A glutamate on a helix, flanked by a leucine and a methionine, sat at the heart of this site on the bacterial ferrous iron transporter FeoA-like domain-containing protein. The binder was an antibody Fv. Every structure and outcome here is a computational prediction, and nothing was measured at the bench.

Target sequence: MSKFAAAVRSLADLIPGQRARVAAVSGPAASRNRLLEMGLTRGTVIELIRVAPLGDPIELELRGYRLSVRRAEAANVSIESA

Starting Fv: VH: QVQLVQSGAEVKKPGSSVKVSCKASGGSSSSGRRSWVRQAPGQGLEWMGWILPGYGVANYAQKFQGRVIITADESSNTAYMELNSLKSEDTAVYYCAKIGFKYSDDDDDLYGRGLAIWGQGTMVTVSS VL: DIVLTQTPLSLPVSLGDQASISCRSSQSVVEDDGDTLLHWYLQKPGQSPKLLIYKVSDRFSGVPDRFSGSGSGTDFTLKISRVEAEDLGVYFCSQGDPNMRSTFGAGTKLELK

Predicted starting complex, target first:
Amino acid sequence: MSKFAAAVRSLADLIPGQRARVAAVSGPAASRNRLLEMGLTRGTVIELIRVAPLGDPIELELRGYRLSVRRAEAANVSIESA
Amino acid sequence: QVQLVQSGAEVKKPGSSVKVSCKASGGSSSSGRRSWVRQAPGQGLEWMGWILPGYGVANYAQKFQGRVIITADESSNTAYMELNSLKSEDTAVYYCAKIGFKYSDDDDDLYGRGLAIWGQGTMVTVSS
Amino acid sequence: DIVLTQTPLSLPVSLGDQASISCRSSQSVVEDDGDTLLHWYLQKPGQSPKLLIYKVSDRFSGVPDRFSGSGSGTDFTLKISRVEAEDLGVYFCSQGDPNMRSTFGAGTKLELK
């Protein structure tokens, strides 16, 4: 708790196997709306499954499915402990 | 605002298939989740499934698993619903729909993930 | 799966009457963030459904204030304070589950006596 309470953390900071809960989505309306439509809504539990060989994209598991997102997109998703 | 325009009415024989299209226009929501809901004459609304265009992720209601295929063409902003092995009880109006957004940055901008945007519907009649 | 039960299935009214429609869910429709994802749609004859009320009580854009939603837990109500001719049609309650699937009640037909 103290690690997450001390700083704003984003989805882009996860490492494989780590789980988190979506706290908020920020950024320009178009990209924010896209992330929300993908299911990255407040309270959603997500897990980072893997990182592609070049470090981008990242593969997440949420809501019973897997989704690949760019790290730049993931950086706009703040998280808290699951 | 986003508009959803569907393909025209179809008359089909039992055992055949139908593929209904749903084109999104007006904004950047073409990549967003597209849901399919049907309504038999005089009946209620029945959720069939959804797709996340561009991500290849689809989810289907158990009743339709194995008979429905939902796809999307991101380049044309069009989603498709194909229903196979048609029976007379598949006679219905088929709707596509999307969640809506307010243009604010607060928690309510999704209308609680309610389906705010609906296509005009496509009547599919299955008869011999 | 969450089952939504609406009562009544048919509601005959005179114009100007107050109308009340009930929706009961088989289990809680509260999300992890505390939002209650219970919505109401109106389908007028020959038209697509329209979102009317979202999150129990919030009116969608352009919906008149004669429509109000209330409820908690598993019991929800839509009220129309003074029914107008444009309000006739079928009302559906709906919920969004954690996997972004929707379920709908069977509908309540609001019709003239």

Numbering is sequential along each chain. H: and L: mark the binder's heavy and light chains, and target residues have no prefix.

Initially that glutamate, Glu37, formed a salt bridge with H:Lys98. CDR-H2 covered Met38, Tyr65 and Leu67, CDR-H3 lay along the helix, and CDR-L3 met Arg63.

## Mutant 1: CDR-H1 and CDR-L3

H:glycine 32 to tyrosine, with L:aspartate 97 to serine, left predicted binding about the same. The tyrosine exchanged a backbone hydrogen bond to Glu37 for packing against Asn33, Arg34 and Glu37, perhaps an even trade. The serine gave up only a glancing contact with Arg63. Neither was kept.

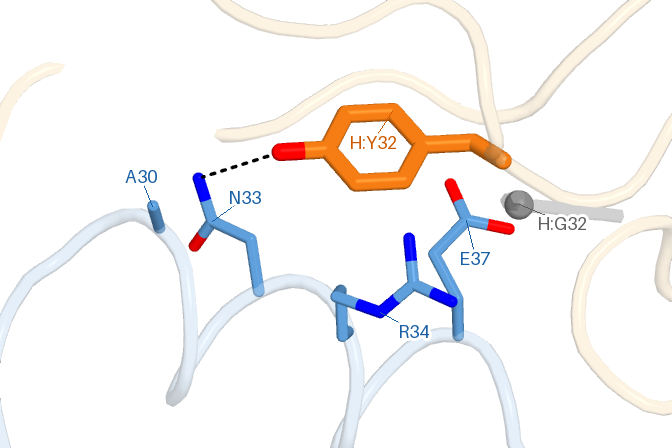
H:glycine 32 to tyrosine beside Asn33, Arg34 and Glu37, with the old residue gray, the new orange and the target's residues blue. Here and below, any dashes link polar atoms that lie close in one sampled model; the text goes by what most predictions agree on, which may be fewer bonds.

## Mutant 2: CDR-H3

H:phenylalanine 101 to leucine gave a poorer predicted binder. The ring had rested against Asn33, Leu36 and Glu37. The smaller leucine may have covered that helical surface less well, but the mutant could not be placed reliably.

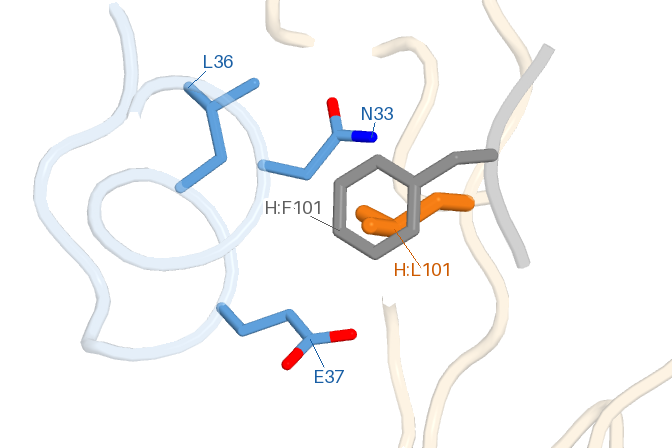
H:phenylalanine 101 to leucine beside Asn33, Leu36 and Glu37.

## Mutant 3: CDR-H1

H:serine 29 to glycine made no appreciable difference to predicted binding and was dropped. Both residues merely grazed Glu37, so the hydroxyl probably contributed little.

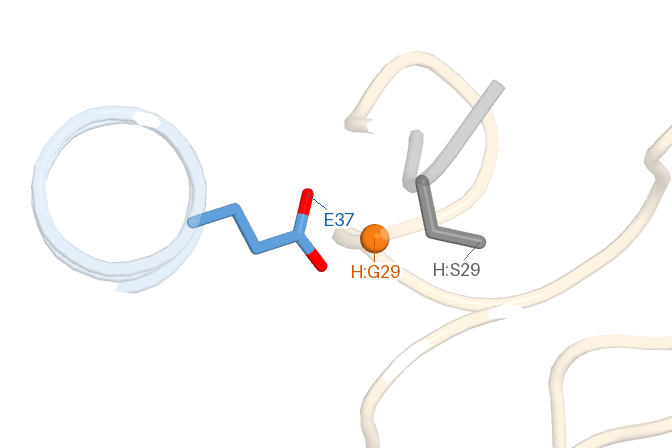
H:serine 29 to glycine near Glu37.

## Mutant 4: CDR-H1 and CDR-H3

Combining H:glycine 32 to asparagine with H:phenylalanine 101 to asparagine was expected to hurt. No dependable pose emerged. Losing aromatic packing on the helix would echo mutant 2, although the glycine's backbone bond to Glu37 may also have suffered.

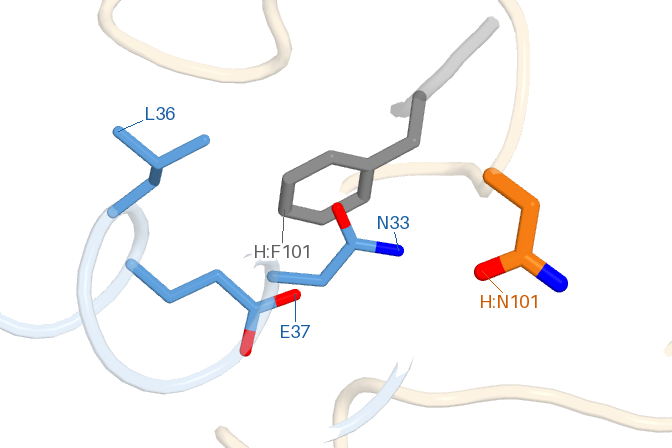
H:phenylalanine 101 to asparagine beside Asn33, Leu36 and Glu37.

## Mutant 5: CDR-L3

With L:proline 98 to tyrosine, predicted binding held level, and the starting design stayed. The backbone hydrogen bond to Arg63 disappeared, and the tyrosine found no lasting partner. New contacts elsewhere, including L:Met100 against Gly39 and Tyr65, may have compensated.

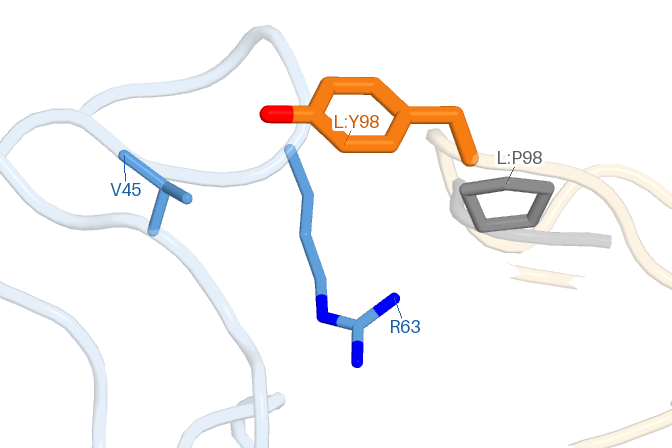
L:proline 98 to tyrosine near Val45 and Arg63.

## Mutant 6: CDR-H2 and CDR-L3

H:tyrosine 55 to phenylalanine plus L:proline 98 to alanine was predicted to be neutral and was not adopted. Phenylalanine still lay against Met38 and Leu67, suggesting that the hydroxyl was dispensable, and alanine preserved the backbone bond to Arg63.

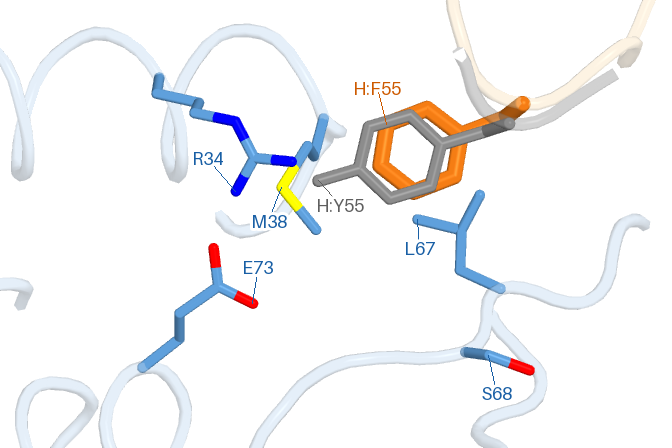
H:tyrosine 55 to phenylalanine beside Met38 and Leu67.

## Mutant 7: CDR-H1 and CDR-H3

H:arginine 33 to proline, together with H:arginine 113 to tryptophan, produced a far better predicted binder, which became the running best. H:Arg113 had held a positive charge close to Arg63, whereas tryptophan packed against Gly39, Thr41 and Arg63. Proline surrendered hydrogen bonds to Tyr65 and the backbone of Glu37 and Met38, and only brushed Glu37. Replacing repulsion with a broad aromatic face plausibly outweighed that loss, but neither substitution was tested alone.

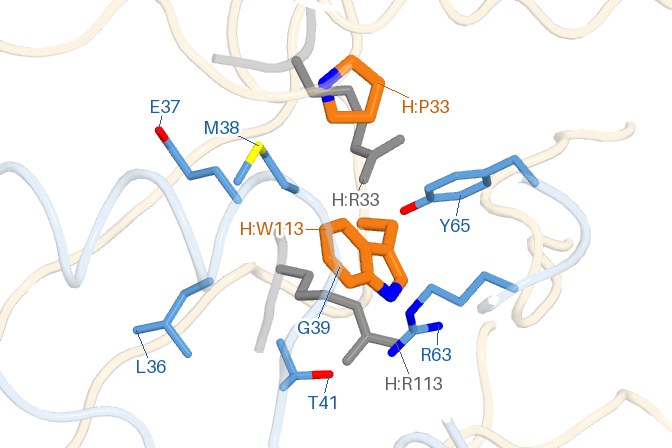
H:arginine 113 to tryptophan and H:arginine 33 to proline around Glu37, Gly39, Thr41, Arg63 and Tyr65.

## Mutant 8: CDR-H1

H:serine 29 to proline was expected neither to help nor to hurt, and was left behind. The serine now had a hydrogen bond to Glu37, which proline lost. A new salt bridge between L:Asp33 and Arg42 may have offset this and the loss of the H:Lys98 bridge.

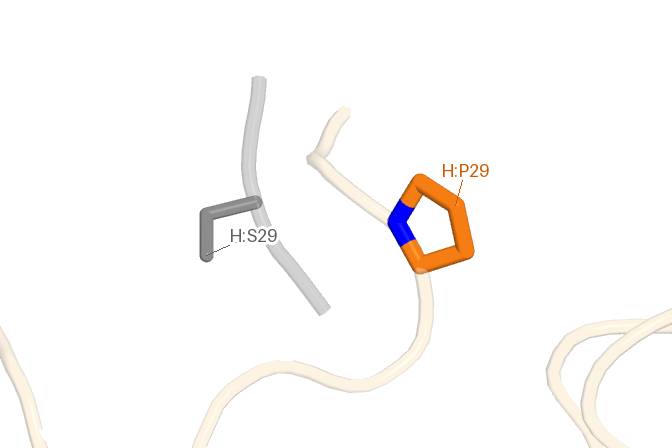
H:serine 29 to proline, with the old binder laid onto the new pose and no target residue near enough to draw.

## Mutant 9: CDR-H1

H:serine 31 to isoleucine was predicted to destabilize the complex. Serine had touched both Arg34 and Glu37, while isoleucine reached only Arg34. H:Ile99 and H:Leu110 also came off Glu37, so the branched side chain may have disturbed the fit around the glutamate.

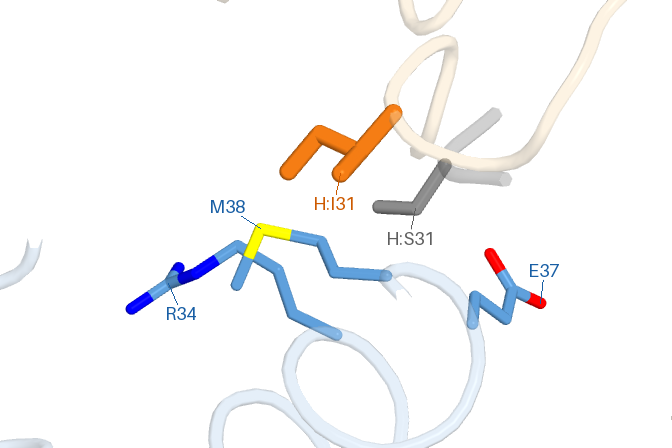
H:serine 31 to isoleucine beside Arg34, Glu37 and Met38.

## Mutant 10: CDR-H3

H:aspartate 108 to tyrosine was predicted to stabilize the complex and joined the running best. A salt bridge with Arg32 gave way to packing against Leu36 and Thr41 and a hydrogen bond to the Arg42 backbone. H:Tyr103 also settled onto the helix and hydrogen-bonded to Glu37, as H:Lys98 and H:Ile99 let go. Burying surface under the two rings was probably worth more than the lost ion pairs.

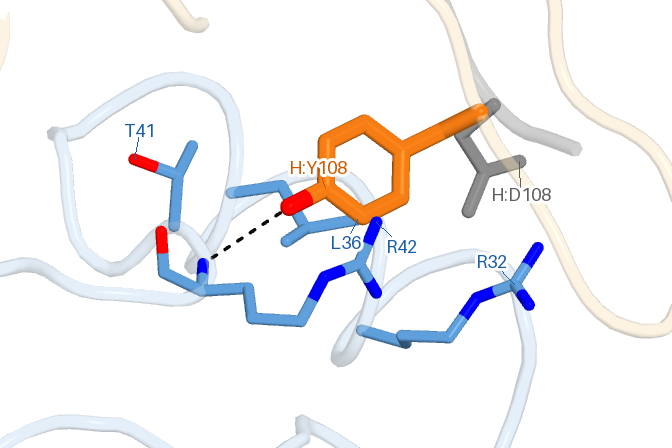
H:aspartate 108 to tyrosine among Arg32, Leu36, Thr41 and Arg42.

## Mutant 11: CDR-H3

H:isoleucine 99 to proline with H:tyrosine 103 to glutamine made a far poorer predicted binder. Glutamine retained none of the tyrosine's hold on Asn33, Leu36 and Glu37, a likely cost. Neither residue at H:99 steadily touched the target, though proline could have reshaped the loop.

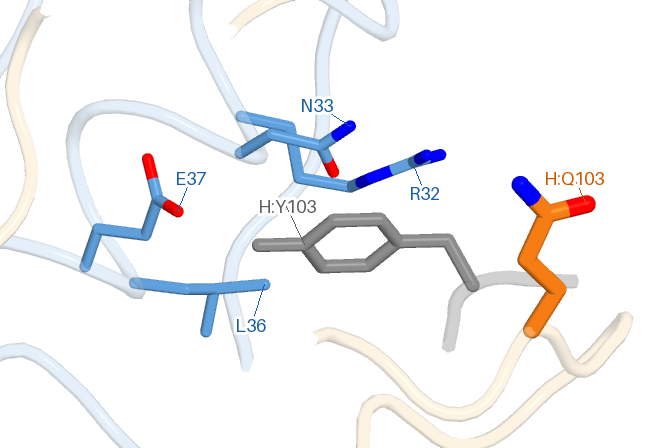
H:tyrosine 103 to glutamine near Asn33, Leu36 and Glu37.

## Mutant 12: CDR-H1 and CDR-H2

Pairing H:glycine 32 to lysine with H:valine 57 to tyrosine was expected to hurt badly. Glycine had skimmed Glu37, and valine had leaned on Tyr65. Two larger side chains might have crowded the interface, but without a trustworthy pose the cause remained open.

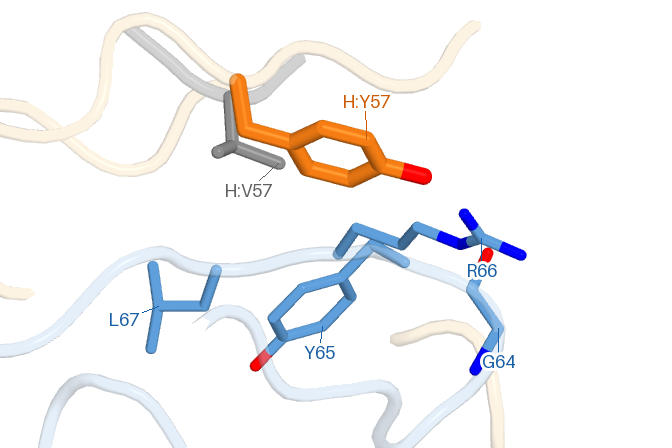
H:valine 57 to tyrosine, laid onto the earlier design's pose, near Gly64, Tyr65, Arg66 and Leu67.

## Mutant 13: CDR-H3

H:tyrosine 108 to tryptophan and H:leucine 110 to phenylalanine together yielded a poorer predicted binder. Tryptophan still covered Leu36 and Thr41 but lost the hydrogen bond to the Arg42 backbone. Phenylalanine abandoned leucine's contacts with Leu36 and Glu37 and scarcely reached Thr41. Fit apparently mattered more here than bulk.

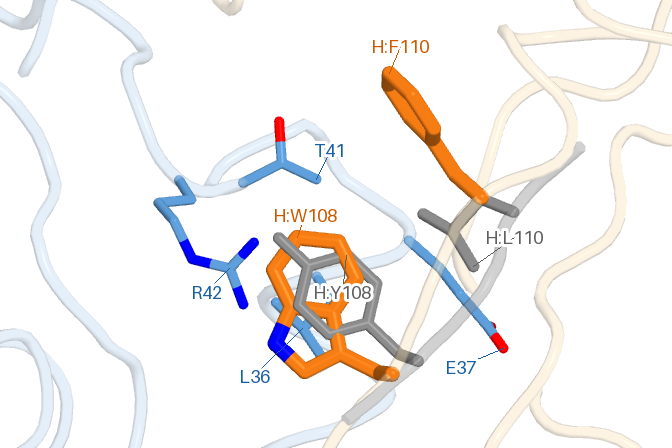
H:tyrosine 108 to tryptophan and H:leucine 110 to phenylalanine beside Leu36, Glu37, Thr41 and Arg42.

## Mutant 14: CDR-H2 and CDR-H3

H:leucine 52 to tyrosine, alongside H:serine 104 to glutamine, was predicted to destabilize the complex. Tyrosine kept Tyr65 and added Met38, while glutamine lost a faint contact with Arg32. The cost may have lain elsewhere, since H:Val57 left Tyr65 and H:Tyr103 lost its hydrogen bond to Glu37.

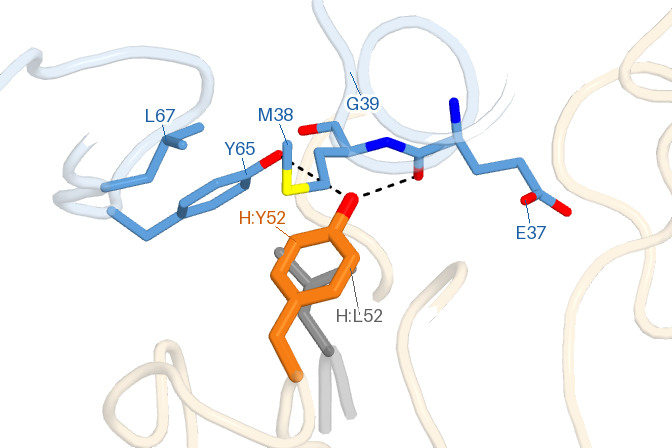
H:leucine 52 to tyrosine beside Met38, Tyr65 and Leu67.

## Mutant 15: CDR-H1 and CDR-H2

With H:proline 33 to glycine and H:leucine 52 to isoleucine, the Fv was a poorer predicted binder. Glycine lost proline's slight touch on Glu37 and may have loosened the loop. Isoleucine met Met38 instead of Tyr65, and H:Val57 again left Tyr65, suggesting that leucine's shape suited this cluster.

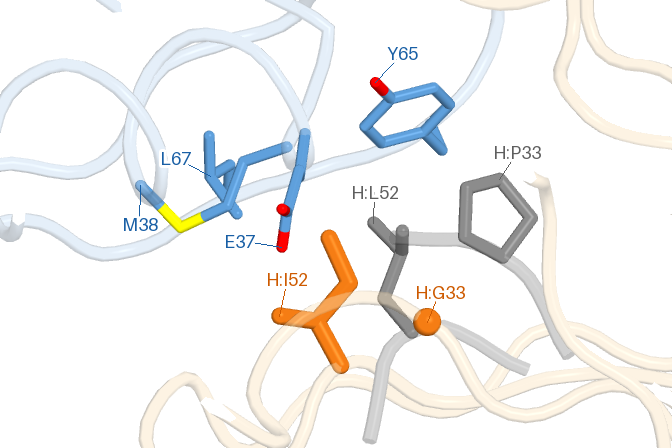
H:leucine 52 to isoleucine and H:proline 33 to glycine near Glu37, Met38 and Tyr65.

## Mutant 16: CDR-H2 and CDR-L3

H:tyrosine 55 to methionine plus L:asparagine 99 to threonine was expected to help, and both entered the running best. Methionine stayed against Met38 and Leu67, and threonine against Arg63, but their predecessors' hydrogen bonds, to Glu73 and the Gly64 backbone respectively, were lost. H:Ser29 gained one to Glu37. Flexible methionine may have fitted the hydrophobic patch better, though the contacts did not clearly explain the gain.

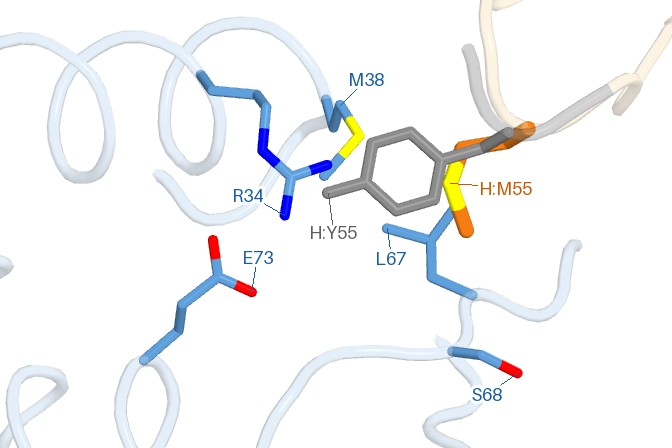
H:tyrosine 55 to methionine beside Met38, Leu67 and Glu73.

## Mutant 17: CDR-H3

H:tyrosine 103 to serine with H:tryptophan 113 to alanine was predicted to destabilize the complex severely. No reliable pose was found. The rings had together spanned the site from Asn33 to Arg63, both touching Glu37, and small side chains presumably could not replace that surface.

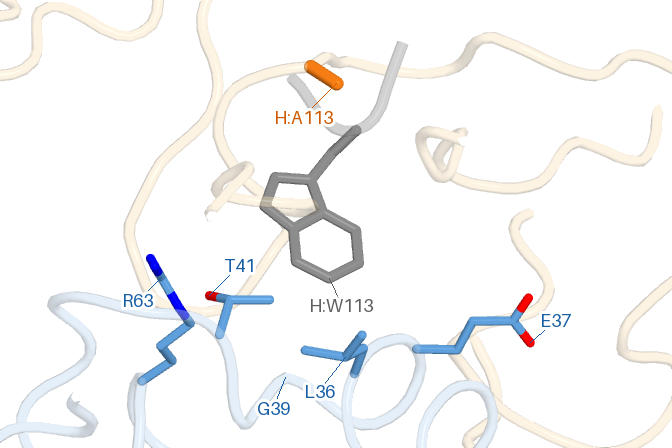
H:tryptophan 113 to alanine near Glu37, Gly39, Thr41 and Arg63.

## What the target wants

Mutant 16 was the best design overall, a far better predicted binder than the start, with a confidently modelled interface. Its substitutions gave it H:Pro33, H:Met55, H:Tyr108, H:Trp113 and L:Thr99.

Final Fv: VH: QVQLVQSGAEVKKPGSSVKVSCKASGGSSSSGPRSWVRQAPGQGLEWMGWILPGMGVANYAQKFQGRVIITADESSNTAYMELNSLKSEDTAVYYCAKIGFKYSDDDYDLYGWGLAIWGQGTMVTVSS VL: DIVLTQTPLSLPVSLGDQASISCRSSQSVVEDDGDTLLHWYLQKPGQSPKLLIYKVSDRFSGVPDRFSGSGSGTDFTLKISRVEAEDLGVYFCSQGDPTMRSTFGAGTKLELK

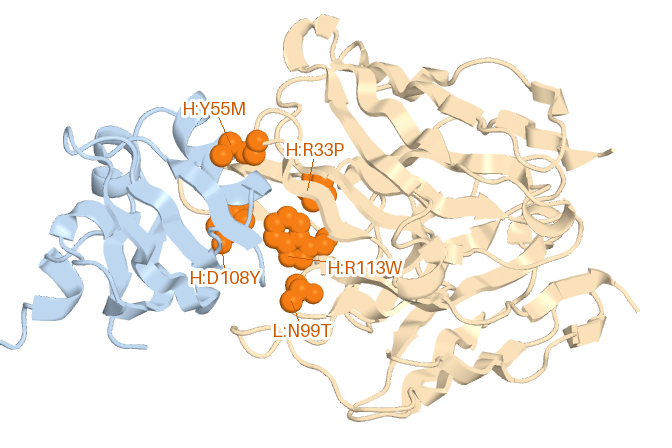
The final complex, with the target pale blue, the binder pale orange and side chains that differ from the start as orange spheres.

The predictions favored an aromatic CDR-H3: tyrosine at H:103 to cover the helix and bond to Glu37, tyrosine at H:108 to reach Leu36 and the Arg42 backbone, and tryptophan at H:113 against Gly39, Thr41 and Arg63. They also favored a hydrophobic CDR-H2, with H:Trp50, H:Leu52 and H:Val57 around Tyr65 and methionine at H:55 on Met38 and Leu67. On the light chain, the acidic H-chain partner of Arg63 was unnecessary in the model, since L:Glu31 supplied a salt bridge while CDR-L3 packed alongside. H:29 and L:98 tolerated the changes tried.

With the caveat that many substitutions came in pairs, the predictions argued against positive charge beside Arg63, removing the CDR-H3 rings, extra bulk at H:31 or H:110, and disturbing the cluster around Tyr65.